# Refining a nanobody against TagF

The target is TagF, a protein associated with the type VI secretion system of Pseudomonadota.

Target sequence: MSMVAPIFQAETAVGWYGKIPAAGDFVMRQLPYPLLRAWERWMQSGLNALRQQGAQMLSQHYAVAPAWNFLLPAGLGCDAVQLGCLAPSHDRVGRHYPLAAILGVPPAEFDNALLEGAAPFYRQVGEAILGAVRQGLSVEQLSDRLAAVPGDWRGRPPRGGAGDILAVLEPGAGDQGLAWPELSLSFDARGATGFWWTHQGDGAPLQTHTHNGEPDDALFARLFGPQRGDVS

The binder is a 120-residue nanobody.

Starting sequence: QVQLQESGGGLVQAGGSLRLSCAASGSTSNIILTDWDRQAPGKQRELVATILSDGTTEYADSVKGRFTISRDNAKNTVYLQMNSLKPEDTAVYYCNAFKEIARYIIVRYWGQGTQVTVSS

Structure prediction before any mutation:
Amino acid sequence: MSMVAPIFQAETAVGWYGKIPAAGDFVMRQLPYPLLRAWERWMQSGLNALRQQGAQMLSQHYAVAPAWNFLLPAGLGCDAVQLGCLAPSHDRVGRHYPLAAILGVPPAEFDNALLEGAAPFYRQVGEAILGAVRQGLSVEQLSDRLAAVPGDWRGRPPRGGAGDILAVLEPGAGDQGLAWPELSLSFDARGATGFWWTHQGDGAPLQTHTHNGEPDDALFARLFGPQRGDVS
Amino acid sequence: QVQLQESGGGLVQAGGSLRLSCAASGSTSNIILTDWDRQAPGKQRELVATILSDGTTEYADSVKGRFTISRDNAKNTVYLQMNSLKPEDTAVYYCNAFKEIARYIIVRYWGQGTQVTVSS
Repeated sequence: MSMVAPIFQAETAVGWYGKIPAAGDFVMRQLPYPLLRAWERWMQSGLNALRQQGAQMLSQHYAVAPAWNFLLPAGLGCDAVQLGCLAPSHDRVGRHYPLAAILGVPPAEFDNALLEGAAPFYRQVGEAILGAVRQGLSVEQLSDRLAAVPGDWRGRPPRGGAGDILAVLEPGAGDQGLAWPELSLSFDARGATGFWWTHQGDGAPLQTHTHNGEPDDALFARLFGPQRGDVS
Repeated sequence: QVQLQESGGGLVQAGGSLRLSCAASGSTSNIILTDWDRQAPGKQRELVATILSDGTTEYADSVKGRFTISRDNAKNTVYLQMNSLKPEDTAVYYCNAFKEIARYIIVRYWGQGTQVTVSS
């Protein structure tokens, strides 16, 4: 590891960073500083790289891109599994910059079974993010909505033994499935592969994408740049 | 409003040392962290070292054991001591800081950069 980072504690609140239309400056709350720095560097680098590809890249592609849910393994810039939502955004005067909401979970406290109850988390986080970006929520309103997102599903004990039949019988288990159903079988909290899929509450069609290693300019362009059909 | 002024760059032979300074002036309360970054020609800017408000330090693998970041609160100055310099350390070095200026509001400030050139 190139940086010595503190071990993350279990968190009950979602942290966030970026720009929102209701504010004139960058906004942030409850992100451990290693996460804040990693996201800021990636977002800055990716946005600058996209801007350099053409004068209208941000207005034609970034600004109309969907919000993306994410699930990132530990070790990609910090020692935490990261769950959340990332959306294209801008500040009060229209300067482009994304908004991210992030929950960090220590890998020792993460189990893929937790993903079976994660759909309400992603729905609520995405709704809060889009409220700030599309509906003009204030910083205080965004903060209140993210604080209201329950984090206690992470502490739920594992259900059953072999076969996992009791997890299927959980109230709302089928209704709580992620839009990407194979995700819980594929994710490795200590691996190198991050998982990204479009938030479904904004009308965007489902898109899925995996990325190996730390987020880079290519990932940013995949999420917010020209889509394959746009070029041809 | 924070102004960051870097100093201490220059030309040095491989194996030598330099100390960079980043003097902060203006409203310097509530600075969350200060970073040294560097950018070599044709490369992306990369993190070199961090000092957090609680004194915690972090280093890129490429400089660990050779570089030391420190802070003098009385002078509002962050230092980067660079020892055992290599030609690969040649870059423009940038100081930057995050400050919380109000509840929920952060601002990042950048210095203008200082050139370090390590000759072989």

The site has a helical side, carrying target Y33, L36, R37, E40 and R41, and a strand side, where F26, M28 and R29 follow the loop residue D25. The nanobody's CDR1, CDR2 and framework face the helical side, while CDR3 runs along the strand and makes backbone hydrogen bonds to target F26 and M28.

All structures and binding changes here are computed predictions, not observations. Residues are numbered sequentially along each chain, not by an antibody scheme. Each mutant is built on and compared with the working design, the best one so far.

## R108->L

The CDR3 mutation R108->L is predicted to be helpful. Arginine forms a salt bridge with target E40, whereas leucine simply packs against that residue. The pose also shifts, and target R37 gains packing from binder L33 and F98 and a salt bridge with binder D37. These gains may outweigh the lost charge pair. The mutant becomes the working design.

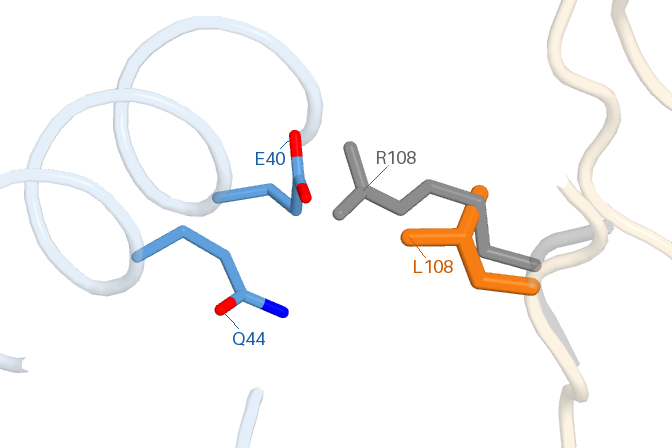
R108->L near target E40 and Q44, with the old side chain gray, the new one orange and target residues blue. Each close-up shows one of several predicted models, with close polar atoms joined by dashes; the discussion ignores those that don't recur across predictions.

## I106->V

Shortening a CDR3 side chain with I106->V is predicted to be harmless, though no gain. Isoleucine rests against target Y17, F26, M28 and L36. Valine loses Y17 and L36 but keeps the other two, along with the backbone hydrogen bond to F26, which may be the contacts that matter most. The working design keeps I106.

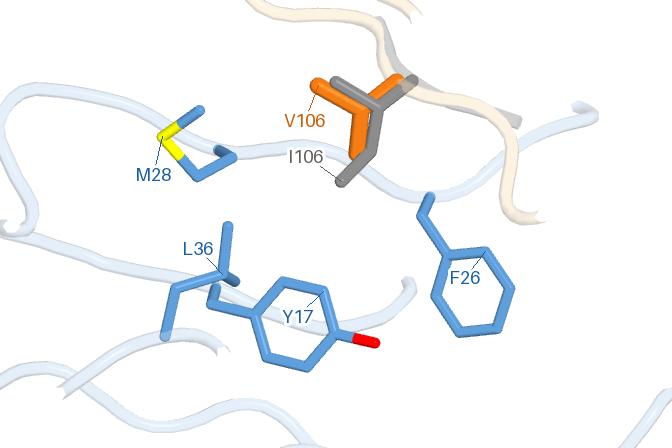
I106->V with target Y17, F26, M28 and L36.

## F98->L + I105->H

Together, F98->L + I105->H in CDR3 are computed to be favorable. Binder position 98 trades contacts with target L36, R37 and E40 for packing on Y33. At 105, isoleucine lies against target D25, while histidine only brushes A23, D25, F26, V27 and V139.

Elsewhere, binder I101 picks up D25, and L108 gains a contact with target R37 as binder L33 loses one. The benefit cannot be assigned to either mutation alone, and both are carried forward.

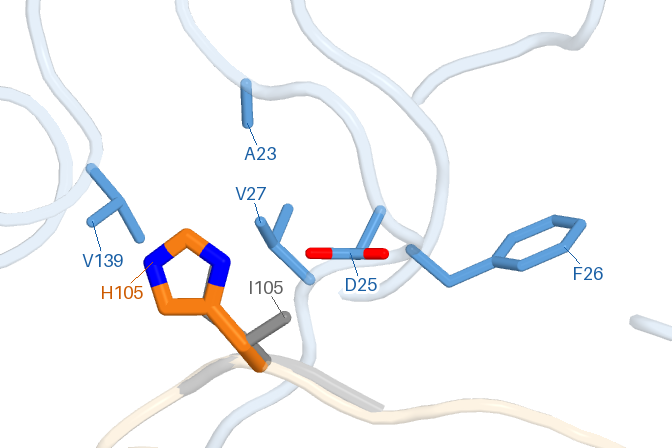
I105->H with target A23, D25, F26, V27 and V139.

## Y104->F + H105->W

The predicted effect of Y104->F + H105->W is strongly negative. Binder Y104 packs against target W16, R29, V139, E140 and S143 and hydrogen-bonds to S143. Phenylalanine, lacking the hydroxyl, retains only R29, V139 and the backbone bond to M28.

Tryptophan spreads over target A23, G24, D25 and V27, and binder I101 loses D25. New contacts from binder L33 to target R37 and from binder D35 to R41 do not compensate. Either mutation could be responsible, and neither is kept.

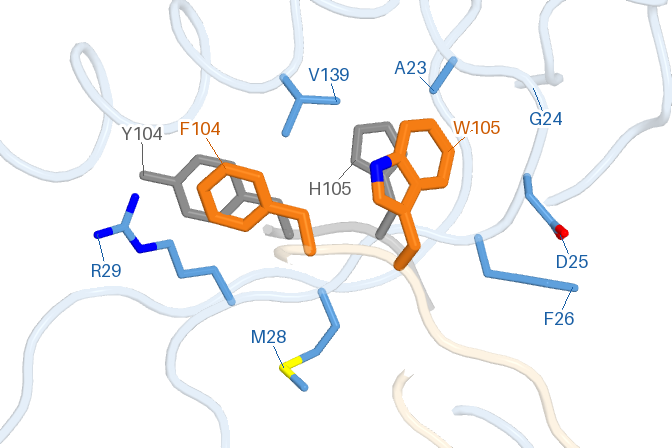
Y104->F + H105->W with target A23, G24, D25, F26, M28, R29 and V139.

## I101->V + Y104->F

For I101->V + Y104->F, the predicted effect is neutral. The shorter valine hardly reaches target D25, and binder Q44 loses target D216. F104 again gives up the hydrogen bond to S143, but it packs on R29, V139 and S143 and keeps its backbone bond to M28.

The hydroxyl therefore looks dispensable. This suggests that the previous penalty comes from the bulky W105, alone or combined with F104. The working design is unchanged.

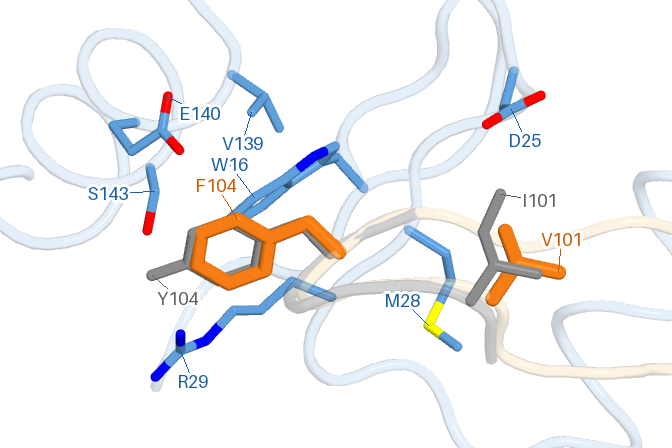
I101->V + Y104->F with target W16, D25, M28, R29, V139, E140 and S143.

## L108->F

Placing a ring in CDR3 with L108->F is expected to help. Leucine touches target R37 and E40. Phenylalanine keeps E40 and reaches Y17 and F26, so it probably benefits from joining these aromatic side chains. Binder V107 also gains contact with target D25, while binder Q44 loses D216. F108 enters the working design.

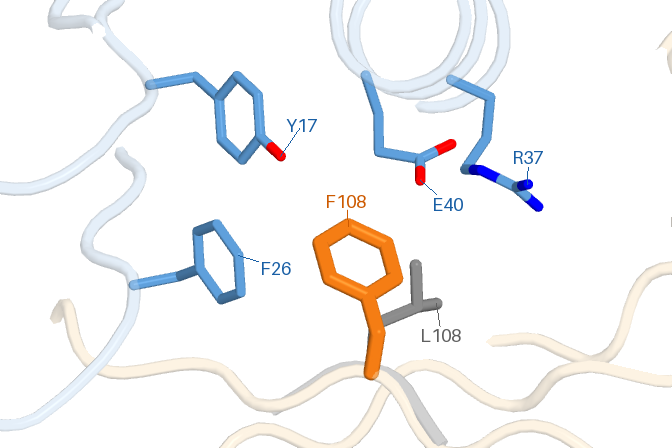
L108->F with target Y17, F26, R37 and E40.

## D35->Q + F108->W

The pair D35->Q + F108->W is computed to be highly unfavorable. In CDR1, D35 packs against target R37 and forms a salt bridge with it, while neutral glutamine offers only a hydrogen bond. Binder N96 loses its own hydrogen bond to that arginine.

W108 still packs on target F26 and E40, but meets Y17 through a hydrogen bond instead of packing. The lost charge, the larger ring or both may be to blame. D35 and F108 stay.

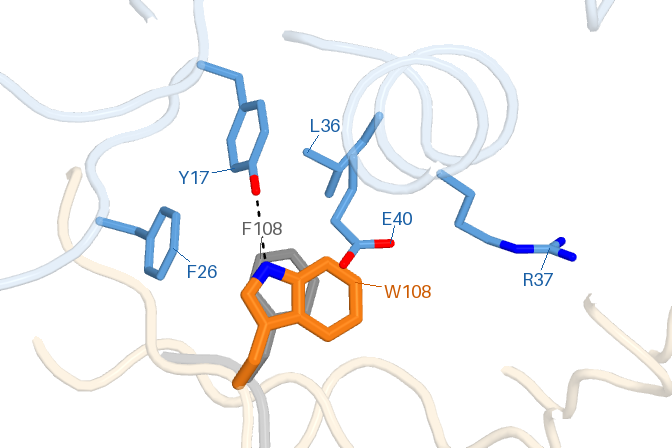
F108->W with target Y17, F26, L36, R37 and E40.

## L98->D + H105->I

L98->D + H105->I is predicted to be very harmful. In the working design, L98 lies against target Y33 and H105 against V139. The mutant has no reliable bound arrangement, so its contacts cannot be read.

Isoleucine occupies position 105 in the starting design, which makes aspartate the likelier cause, though it is not tested alone. A charge is costly to bury against an aromatic ring. Both mutations are dropped.

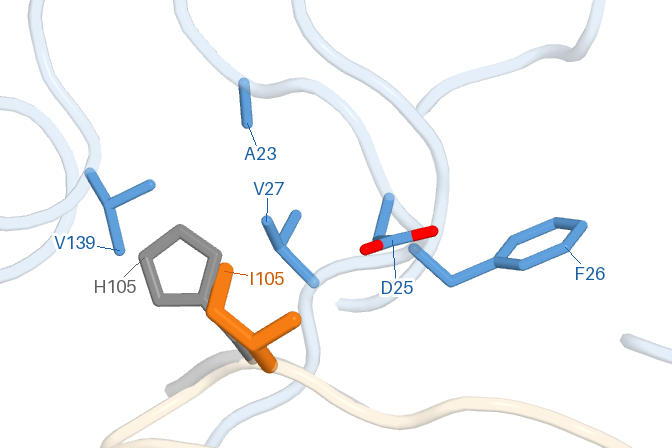
H105->I with target A23, D25, F26, V27 and V139.

## L98->K + Y104->M

The combination L98->K + Y104->M is expected to hurt severely, and it too yields no trustworthy pose. Lysine puts a positive charge where leucine meets target Y33, near R37. Methionine removes the ring that sits among target W16, R29, V139 and S143.

Both charged residues tried at 98 accompany large predicted losses, consistent with a preference for a nonpolar side chain, but each comes with a second mutation. The working design stands.

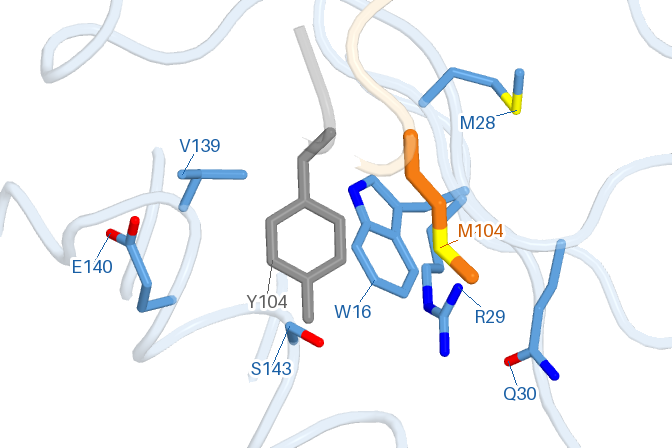
Y104->M, laid onto the earlier design's pose, with target W16, M28, R29, Q30, V139, E140 and S143.

## L33->A

Trimming CDR1 with L33->A has a positive predicted effect. Alanine still packs on target Y33, as leucine does. Binder D35 now packs on and hydrogen-bonds to that tyrosine, and binder L47 gains contact with target R37. In exchange, binder I32 loses Y33, and target R37 loses packing from D35 and its hydrogen bond with N96.

The smaller side chain plausibly lets the tyrosine settle better against the nanobody. A33 is carried forward.

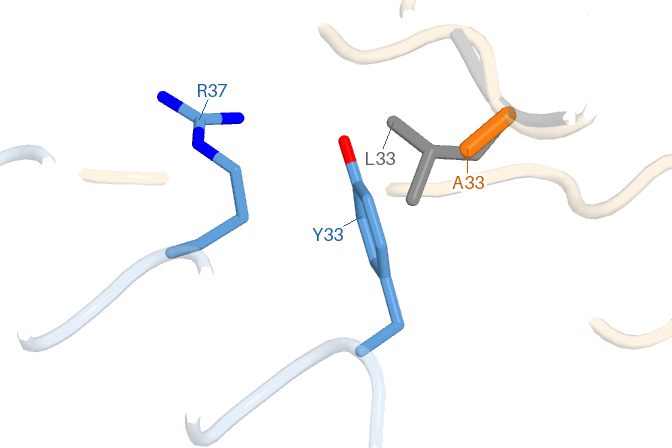
L33->A with target Y33 and R37.

## T57->L + E58->I

In CDR2, T57->L + E58->I is predicted to be helpful. Binder E58 pairs with target R37 in the starting design, but by now has no lasting contact. Isoleucine in its place packs on target P34, whose ring suits a nonpolar partner.

Neither threonine nor leucine at 57 holds a contact with the target. I58 is thus the more obvious explanation, although it is not isolated. Both join the working design.

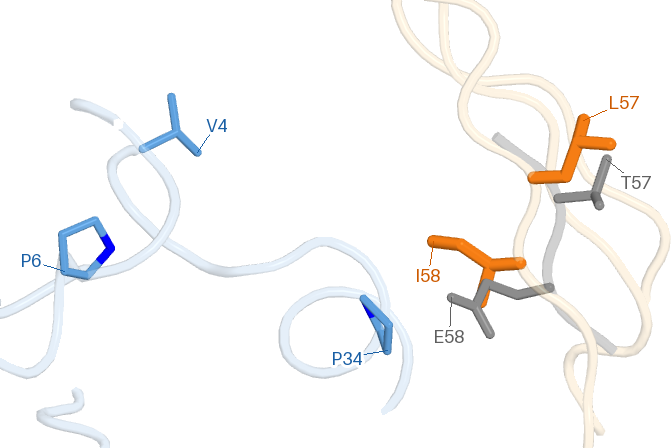
T57->L + E58->I with target V4, P6 and P34.

## V107->R

Adding a charge to CDR3 with V107->R is computed to make little difference. Valine packs on target D25, and arginine forms a salt bridge with it instead, while binder F108 loses target L36. The new charge pair may only just repay the lost packing and the cost of shedding water. V107 is retained.

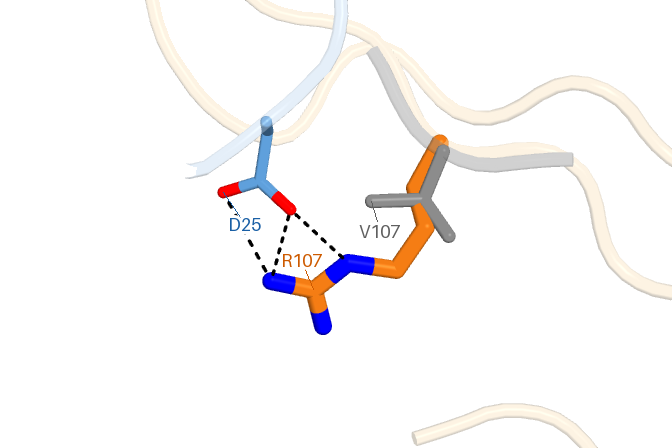
V107->R with target D25.

## L52->E

The CDR2 mutation L52->E is computed to be unfavorable. Leucine packs against target Y33, whereas glutamate only grazes Y33 and P34. Binder R45 also loses contact with target R41, and F108 with target R37. A carboxylate is probably a poor substitute for a hydrocarbon beside these two rings, and L52 stays.

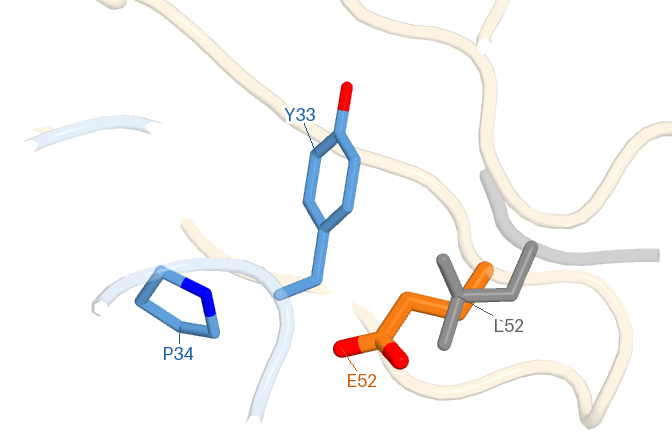
L52->E with target Y33 and P34.

## A33->G

Removing a CDR1 methyl group with A33->G is predicted to be harmless, without being helpful. Glycine scarcely contacts target Y33, but binder I32 regains it, perhaps making up the difference. Binder R45, L47 and F108 lose packing on target R41, R37 and L36, respectively. The working design keeps alanine.

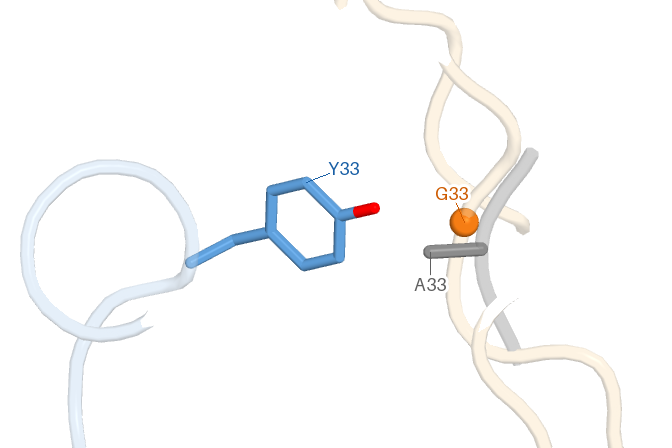
A33->G with target Y33.

## The resulting design

The best design carries L33->A + T57->L + E58->I + F98->L + I105->H + R108->F. It is predicted to bind far better than the starting nanobody, and its interface is modelled with confidence.

Final sequence: QVQLQESGGGLVQAGGSLRLSCAASGSTSNIIATDWDRQAPGKQRELVATILSDGTLIYADSVKGRFTISRDNAKNTVYLQMNSLKPEDTAVYYCNALKEIARYHIVFYWGQGTQVTVSS

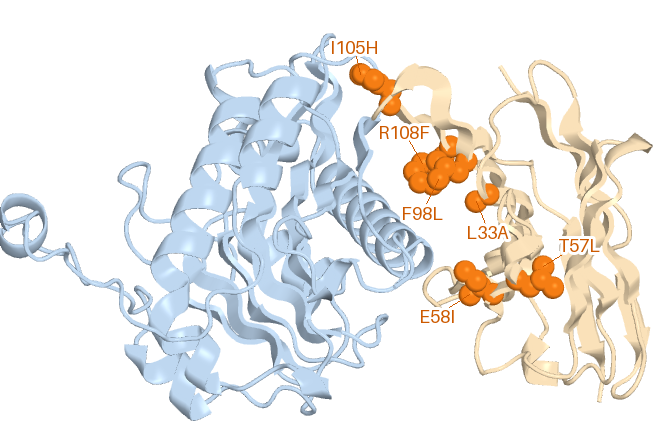
The whole final complex, with the target pale blue, the binder pale orange and side chains that differ from the start as orange spheres.

## What TagF wants from a binder

On the helical side, the predictions favor a largely nonpolar surround for target Y33 and P34: a small residue at binder position 33, leucines at 52 and 98, and isoleucine at 58. Target R37 is met by the acidic binder residues D35 and D37, and target E40 by binder R45.

Along the strand, they favor a CDR3 that keeps its backbone hydrogen bonds from 104 to target M28 and from 106 to F26. Tyrosine or phenylalanine suits 104, and isoleucine or valine suits 106. Phenylalanine is the preferred residue tried at 108, where it spans target Y17, F26, L36, R37 and E40.

The predictions argue against glutamate at 52. Less certainly, because these come only in pairs, they disfavor a charge at 98, tryptophan at 105 or 108, methionine at 104 and glutamine at 35. Salt bridges from 107 or 108 bring no predicted advantage over well-fitted nonpolar packing.